Editing an antibody against ribosomal protein eL38

The starting design is an antibody Fv that sits across the β-strands and N-terminus of eL38, a protein of the large ribosomal subunit from Neurospora crassa.

Target sequence: MPQEIGDIKKFIEICRRKDASAARIKKNKATQQIKFKVRCQKYLYTLVLKDSDKAEKLKASLPPSLTIADVAKRNKKQTA

Starting design: VH: QVQLQESGPGLVKPSQTLSLTCSFSGFSLNDPFVDLGWIRQPSGKGLEWLAYIYGPENTYYNPSLKSRLTISKDTSKNQVSLKITSVTAADTAVYFCARQDFDDDGYWGQGTLVTVSS VL: DIQMTQSTSSLSASVGDRVTITCRASQRINNYLAWYQQKPGKAVKLLIYYANRLQSGVPSRFSGSGSGTDYTLTISSLQQEDFATYFCQQFYDDSITFGQGTKLEIK

Structure prediction before any mutation:
């Protein structure tokens, strides 16, 4: 279930939950949006940022135990 | 290439169990950021989502239909199945499977018609 | 369940027209809304997600707007290929309900 979170602090709290299993960061170059996603048991939470400095600070603030992946573009590094 | 294709029985009698299969390629259900689900559309009417599945054990059902629905997966065959028990004429619809990850998503199958008729 | 209402079931327009299709939720859904395009015999196509974010590969003449309970899909200059049925969908809660659809027809 997708859910967008607008508050950076709330997103960090969700990432620290026991049911947070994976996180992903994807930048859309056309819109300059940087999407942080965290998979929880029920919800897939998304935070959208446009400020790259805030995005780097958020990335550094995520729990070290949480696996974080940058999404590779299709057909340049891997298939699907 | 992400591809999805539904298959189903075409015709089912009332009170029986409807079984549907979605065969897919181009992604894995082990990806925690991929949700695969079932949506239906009765003729000339709106869309109604039914269920979705992600990861090894996570399933979610439309609350109004939950008692009649079972979604399951077979990752070795790249298939997701939906069963609907105790069908009636109200279950006559085109059934779609769809991938919903909301990045580059929007991958739907073409749908399969199921008619519930005596 | 959150009810999604598209008050117009059918709309006639000509190529080049600006068309607006509306969708109302029975409660606030905080922009958790998507717009879909459906043509007979074809896969359903996602156009807009999170109320106003254009899906990759969707022409820029499509746009989404609104907040709270009231949302719109706008086609700024209608093309021949845009004649289809358009659905809104909420994904704010588990019910994940769709609007009834608005059929866009050639005038």
């Amino acid at each position: 279930m997708p859910q967008e979170i607008g508050d950076i602090k709330k997103f960090i709290e969700i990432c620290r939950r026991k049911d947070a299993s994976a996180a992903r960061i994807k930048k859309n170059k056309a819109t300059q949006q940087i999407k942080f996603k965290v998979r929880c048991q029920k919800y897939l939470y998304t935070l959208v940022l446009k400020d790259s400095d805030k995005a780097e600070k958020l990335k550094a603030s995520l729990p070290p135990s949480l696996t974080i992946a940058d999404v590779a573009k299709r057909n340049k590094k891997q298939t699907a | 290439q992400v591809q999805l294709q539904e298959s189903g029985p075409g015709l089912v009698k009332p009170s029986q169990t409807l079984s549907l299969t979605c065969s897919f390629s181009g992604f894995s259900l082990n990806d925690p950021f991929v949700d695969l689900g079932w949506i239906r559309q009765p003729s000339g009417k709106g869309l109604e989502w039914l269920a979705y599945i992600y990861g090894p054990e996570n399933t979610y059902y439309n609350p109004s239909l939950k008692s009649r629905l079972t979604i399951s997966k077979d990752t070795s065959k790249n298939q997701v199945s939906l069963k609907i028990t105790s069908v009636t004429a109200a279950d006559t619809a085109v059934y779609f499977c769809a991938r919903q990850d909301f990045d580059d998503d929007g991958y739907w199958g073409q749908g399969t018609l199921v008619t519930v008729s005596s | 369940d959150i009810q999604m209402t598209q008050s117009t079931s059918s709309l006639s327009a000509s190529v080049g027209d600006r068309v607006t299709i509306t969708c109302r939720a029975s409660q606030r859904i905080n922009n958790y809304l998507a717009w879909y395009q459906q043509k007979p015999g074809k896969a359903v196509k996602l156009l807009i997600y999170y109320a106003n974010r254009l899906q990759s590969g969707v022409p820029s003449r499509f746009s989404g707007s609104g907040s709270g309970t009231d949302y719109t899909l706008t086609i700024s200059s209608l093309q021949q290929e845009d004649f289809a049925t358009y659905f809104c969908q909420q994904f704010y809660d588990d019910s994940i309900t769709f609007g009834q659809g608005t059929k866009l027809e050639i005038k």

Every structure here is predicted, and every binding change comes from a computational model rather than a measurement. H: and L: mark the antibody's heavy and light chains, and residues without a prefix belong to the target. Numbering is sequential along each chain.

Acidic residues H:D35, H:D103 and H:D104 form salt bridges with a basic surface made of R24, K26, K37 and R39. H:F33 lies against A22, A23, R24, K37 and L44. At the target's N-terminus, H:F102 rests on P2 and L:Y32 covers Q3 and E4. This design is the current lead until a mutant outranks it.

With L:Y32→F + L:F91→H, predicted binding holds steady, so the starting design stays. Removing the tyrosine hydroxyl costs a hydrogen bond to the E4 backbone, while the histidine adds bonds to the P2 backbone and Q3. Loss and gain may cancel, though the pose also shifts.

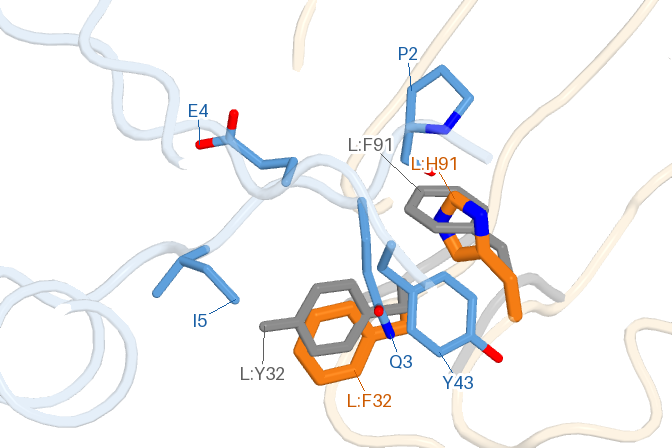
L:Y32→F + L:F91→H near P2, Q3 and E4, with old side chains gray, new ones orange and target residues blue. Here and below, any dashes link polar atoms that lie close in one sampled model; the description keeps to bonds found in a majority of the models.

The single mutant L:F91→H is predicted to enhance affinity and becomes the current lead. The phenylalanine only grazed P2, whereas histidine lies against Q3, bonds to it through the backbone and also hydrogen-bonds to E4. A ring with polar atoms seems to suit this polar stretch.

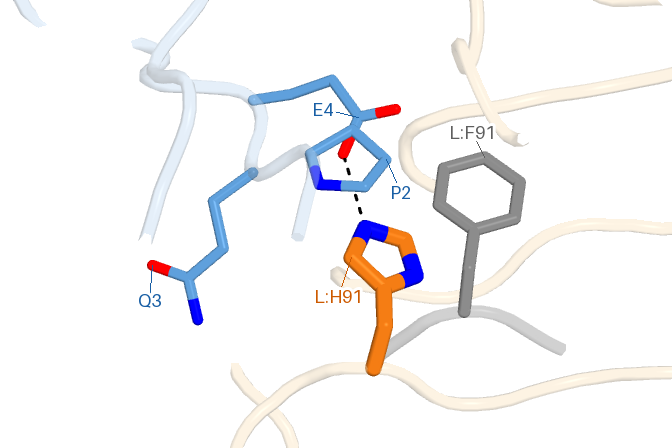
L:F91→H beside P2, Q3 and E4.

Built from the current lead, H:P32→E + H:F102→W is modelled as neither stronger nor weaker, and is set aside. Glutamate keeps the backbone hydrogen bond to R39 and adds a bond to S21. Tryptophan still covers P2 but loses contact with E4, so the larger ring brings no evident gain.

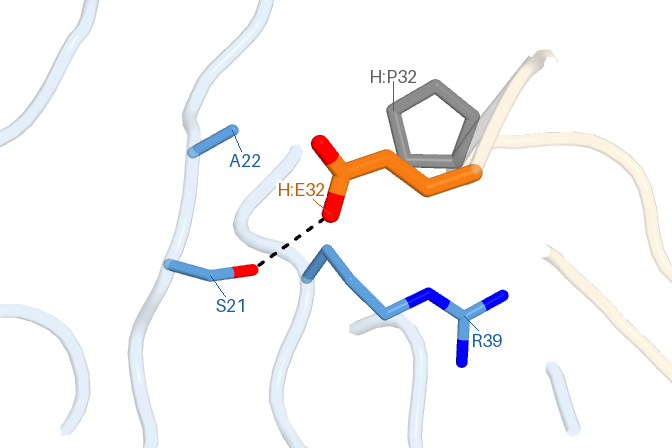
H:P32→E beside S21, A22 and R39.

Carrying L:D94→S + L:I96→P, the binder is expected to be stronger than the current lead, and both edits are kept. Serine stays against K42 but gives up the salt bridge to it and a hydrogen bond to Y43. Proline touches M1 as isoleucine did. These contacts don't explain the gain, though proline might steady the loop.

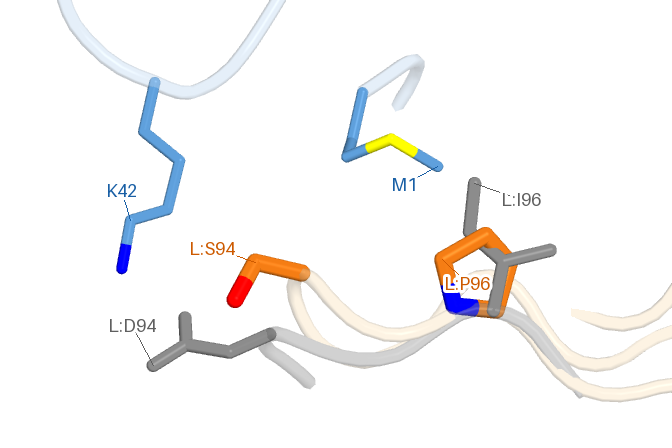
L:D94→S + L:I96→P near M1 and K42.

With H:P56→G + H:F102→L + L:N52→S, predicted binding weakens sharply. Neither H:56 nor L:52 holds the target before or after, while the leucine loses the phenylalanine's contact with P2. That is the visible suspect, but glycine could also loosen its loop.

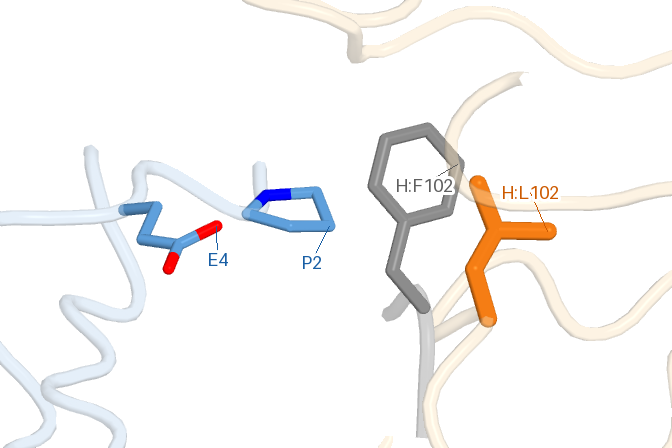
H:F102→L beside P2 and E4.

On its own, H:F102→L is computed to be strongly affinity-reducing. Here leucine does reach P2, and its backbone bonds to K35, but H:P32 loses its packing against A22 and R39. This edit is enough for a large loss, perhaps because a broad aromatic face seats against proline better than a branched chain.

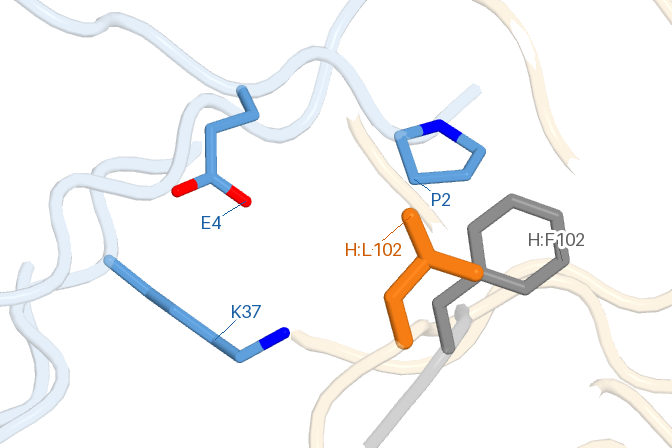
H:F102→L with P2, E4 and K37.

Made from the same lead, L:Y32→F is by far the weaker binder in the model. The ring still covers Q3 and E4 and now reaches I5, but it cannot hydrogen-bond to the E4 backbone. The hydroxyl appears to matter more than extra nonpolar contact, which would also explain why this edit offset L:F91→H earlier.

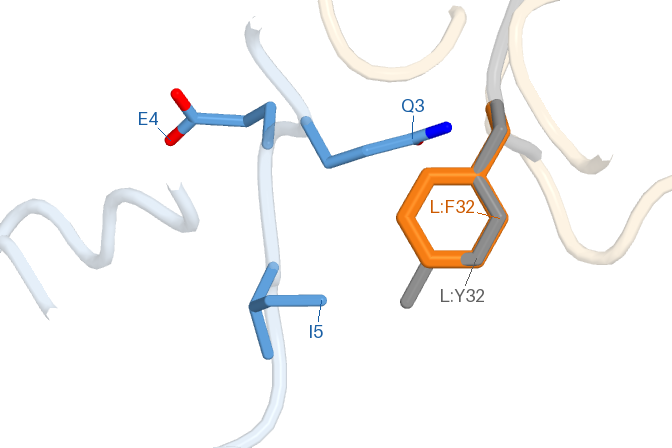
L:Y32→F beside Q3, E4 and I5.

Carrying H:D103→Y + L:H91→F, the binder is predicted to be much weaker than the current lead. The edits remove an aspartate paired with R24 and K26 and a histidine bonded to the P2 backbone. The model cannot place this mutant reliably, so its new contacts are unknown, and either loss may contribute.

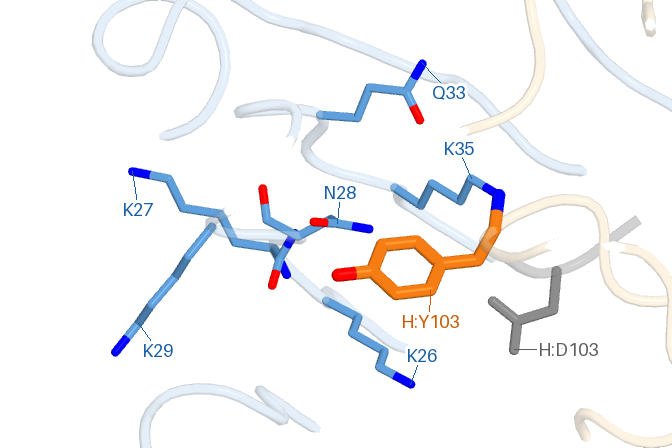
H:D103→Y with K26, N28 and K35.

With H:P32→D + H:Y54→L + L:H91→Y, predicted binding improves slightly, and this becomes the current lead. Aspartate keeps the backbone bond to R39 without proline's packing. Leucine trades contacts with R39 and Q41 for one with K42, and L:Y91 rests on P2 without histidine's hydrogen bond. Nearby, H:D31 gains a salt bridge to R24 and H:P56 meets R39. No single edit can take the credit.

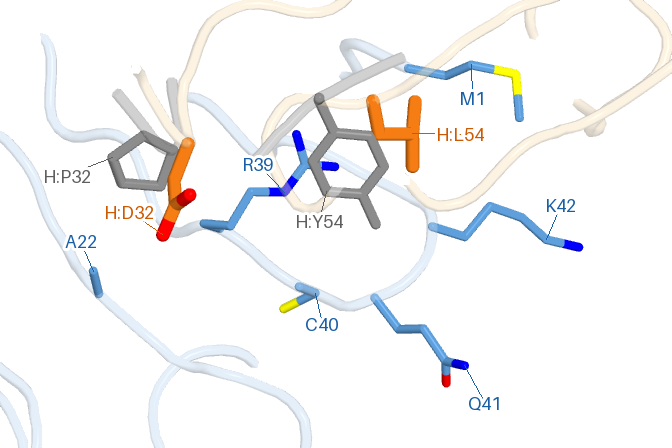
H:Y54→L + H:P32→D around A22, R39, Q41 and K42.

The mutant H:L54→Y + H:P56→G is predicted to reduce affinity greatly. Tyrosine recovers its contact with R39 and bonds to the C40 and Q41 backbones, but glycine loses proline's packing against R39, and the pose moves. Earlier leads carried this tyrosine, and both mutants with H:G56 fare badly, so suspicion falls on glycine without proof.

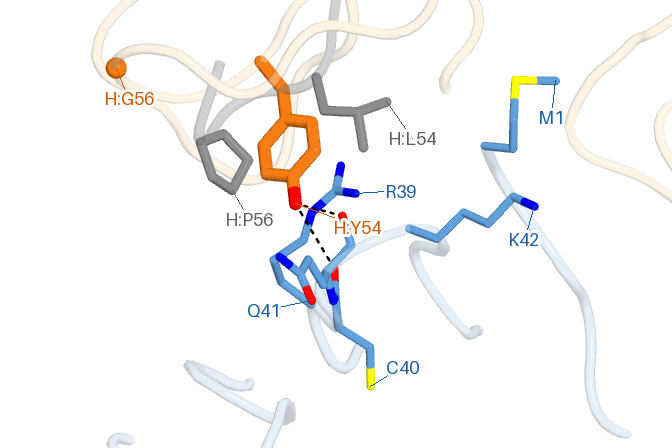
H:L54→Y + H:P56→G near R39, C40, Q41 and K42.

Built on the current lead, H:G26→D + H:D104→W comes out of the model neither stronger nor weaker, and is not kept. H:D26 gains a backbone hydrogen bond to R74 in the target's tail. Tryptophan gives up the K26 salt bridge and finds no lasting partner. That bridge may be dispensable, or new contacts with the tail may compensate.

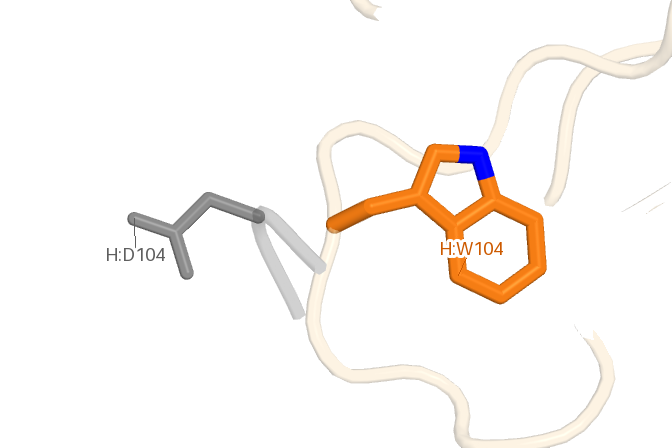
H:D104→W, with no target residue near enough to draw.

Carrying H:D105→Q + L:S56→Q, the binder is expected to be far weaker. The old residues only brushed K26 and N28 respectively, and neither glutamine settles on the target. Such faint contacts hardly explain the drop. The pose shifts, however, and H:F102 leaves P2, and shedding negative charge near a basic surface may also hurt.

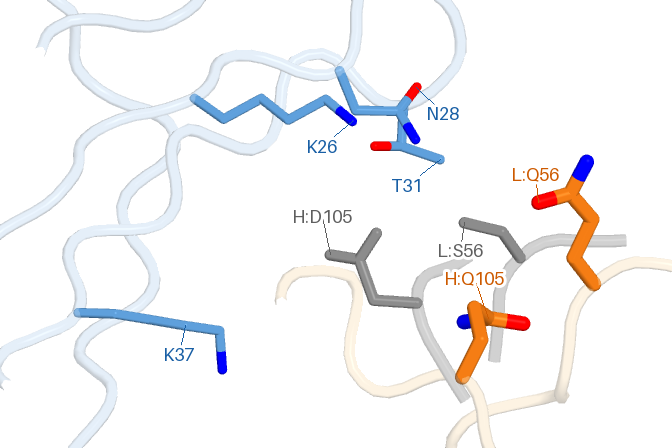
H:D105→Q + L:S56→Q with K26, N28, T31 and K37.

With H:N30→E + H:F102→D, predicted binding falls steeply. H:30 loses only a glancing contact with K77. H:D102 still touches P2 and gains a salt bridge to K37, but it puts negative charge close to E4. That repulsion and the missing aromatic ring probably outweigh the new bridge.

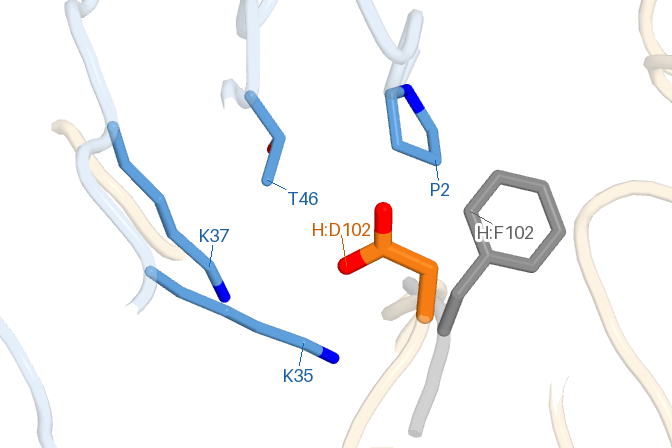
H:F102→D among P2, K35, K37 and T46.

The model classes H:L54→T + L:Y32→S as slightly affinity-enhancing, making it the current lead. Threonine lies against R39 where leucine touched K42. Serine gives up tyrosine's packing and its bond to E4, but hydrogen-bonds to Q3. Set beside the phenylalanine result, this suggests that L:32 needs a hydroxyl more than a ring, although serine is not tested alone.

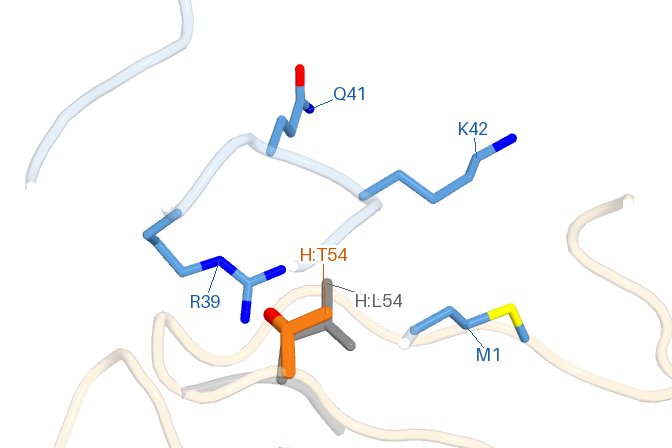
H:L54→T near M1, R39, Q41 and K42.

Derived from that lead, L:S32→Y + L:S94→E is predicted to bind no more or less tightly, and the lead stands. Tyrosine regains its hold on Q3 and E4, and glutamate forms a salt bridge with K42. Meanwhile, the bridges from H:D104 to K26 and L:R53 to E4 disappear, which may even things out.

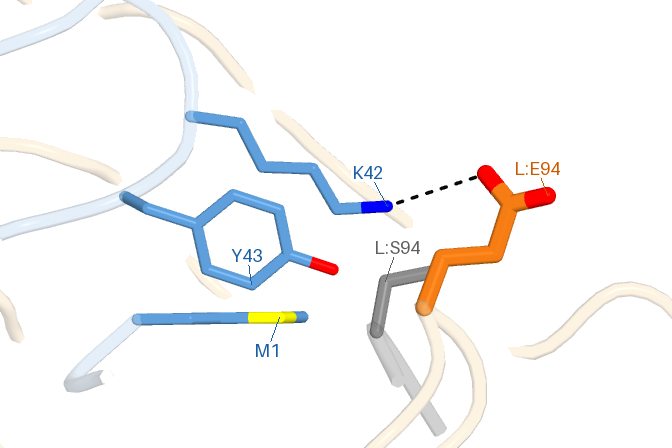
L:S94→E near M1, K42 and Y43.

Carrying H:D103→Q + H:D104→W + L:Y91→K, the binder is modelled as much weaker than the current lead. Salt bridges to K35 and K26 vanish, and tryptophan turns to P2 instead. Lysine keeps the backbone bond to Q3. All three edits make the binder more positive, which plausibly suits this basic target poorly.

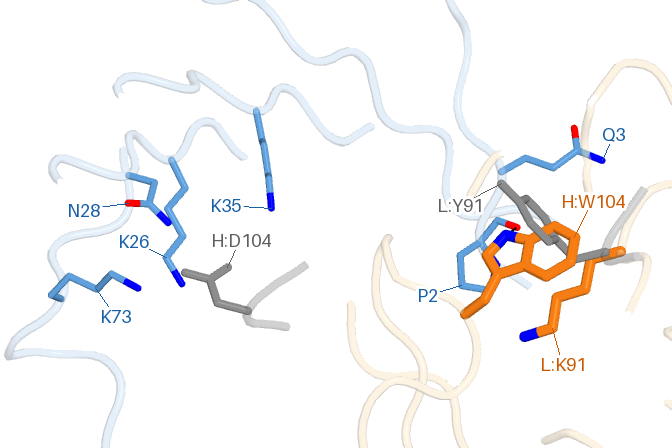
L:Y91→K + H:D104→W with P2, Q3, K26 and K35.

With H:Y52→M + H:Q100→M, computed binding holds steady, and neither edit is carried forward. H:M52 still touches M1, though without tyrosine's hydrogen bond or its contact with P2. H:100 remains at the fringe of the interface. Nonpolar contact with M1 may be enough at H:52.

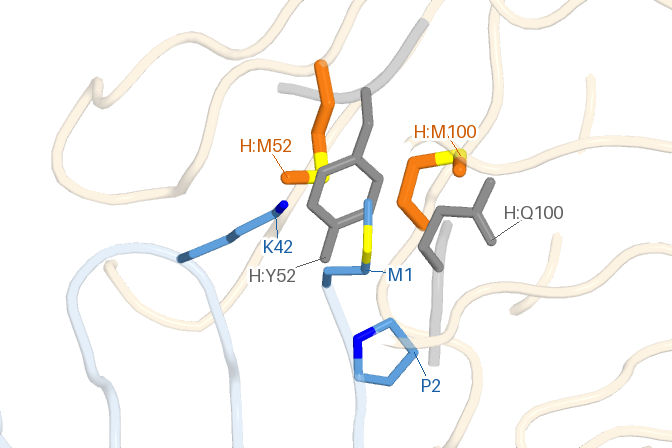
H:Y52→M + H:Q100→M near M1, P2 and K42.

The mutant H:T54→D + H:D105→W + L:Y92→T is predicted to be strongly affinity-reducing. H:D54 gains a salt bridge to R39, and L:T92 keeps the backbone bond to Q3 while adding one to Y43. Tryptophan, however, loses the bridge from H:D105 to K26 and makes no stable contact. This echoes the earlier drop on replacing H:D105, though neither mutant isolates that position.

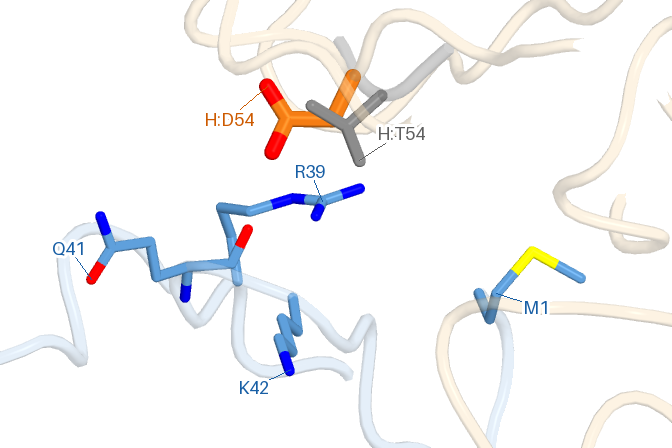
H:T54→D near M1, R39, Q41 and K42.

The best design overall is the lead established by H:L54→T + L:Y32→S. Relative to the start, it carries H:P32→D + H:Y54→T + L:Y32→S + L:F91→Y + L:D94→S + L:I96→P. It is predicted to bind far better than the starting design, with moderate confidence in the modelled interface.

Final design: VH: QVQLQESGPGLVKPSQTLSLTCSFSGFSLNDDFVDLGWIRQPSGKGLEWLAYITGPENTYYNPSLKSRLTISKDTSKNQVSLKITSVTAADTAVYFCARQDFDDDGYWGQGTLVTVSS VL: DIQMTQSTSSLSASVGDRVTITCRASQRINNSLAWYQQKPGKAVKLLIYYANRLQSGVPSRFSGSGSGTDYTLTISSLQQEDFATYFCQQYYDSSPTFGQGTKLEIK

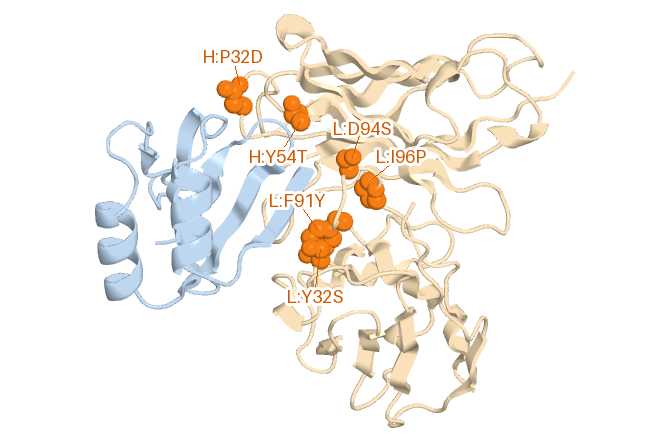
The final complex, with the target pale blue, the binder pale orange and side chains that differ from the start as orange spheres.

Against eL38, the predictions favor a binder that holds the N-terminus while presenting acids to the basic strands. At the N-terminus, that means an aromatic ring at H:102 over P2, and nonpolar packing around M1 from H:W49, H:52 and L:96. Near Q3 and E4, they favor side chains able to hydrogen-bond: tyrosine or serine at L:32, and histidine or tyrosine at L:91. Serine at L:94 and proline at L:96 help as a pair.

On the strands, H:F33 supplies broad packing, H:T54 and H:P56 meet R39, and aspartates at H:31, H:35, H:101 and H:103 to H:105 pair with arginines and lysines. The clearest things to avoid are leucine at H:102 and phenylalanine at L:32. Combined edits also argue against aspartate at H:102, glycine at H:56, and replacing H:D103 or H:D105. The predictions favor keeping this acidic surface, but an added salt bridge does not guarantee a better design.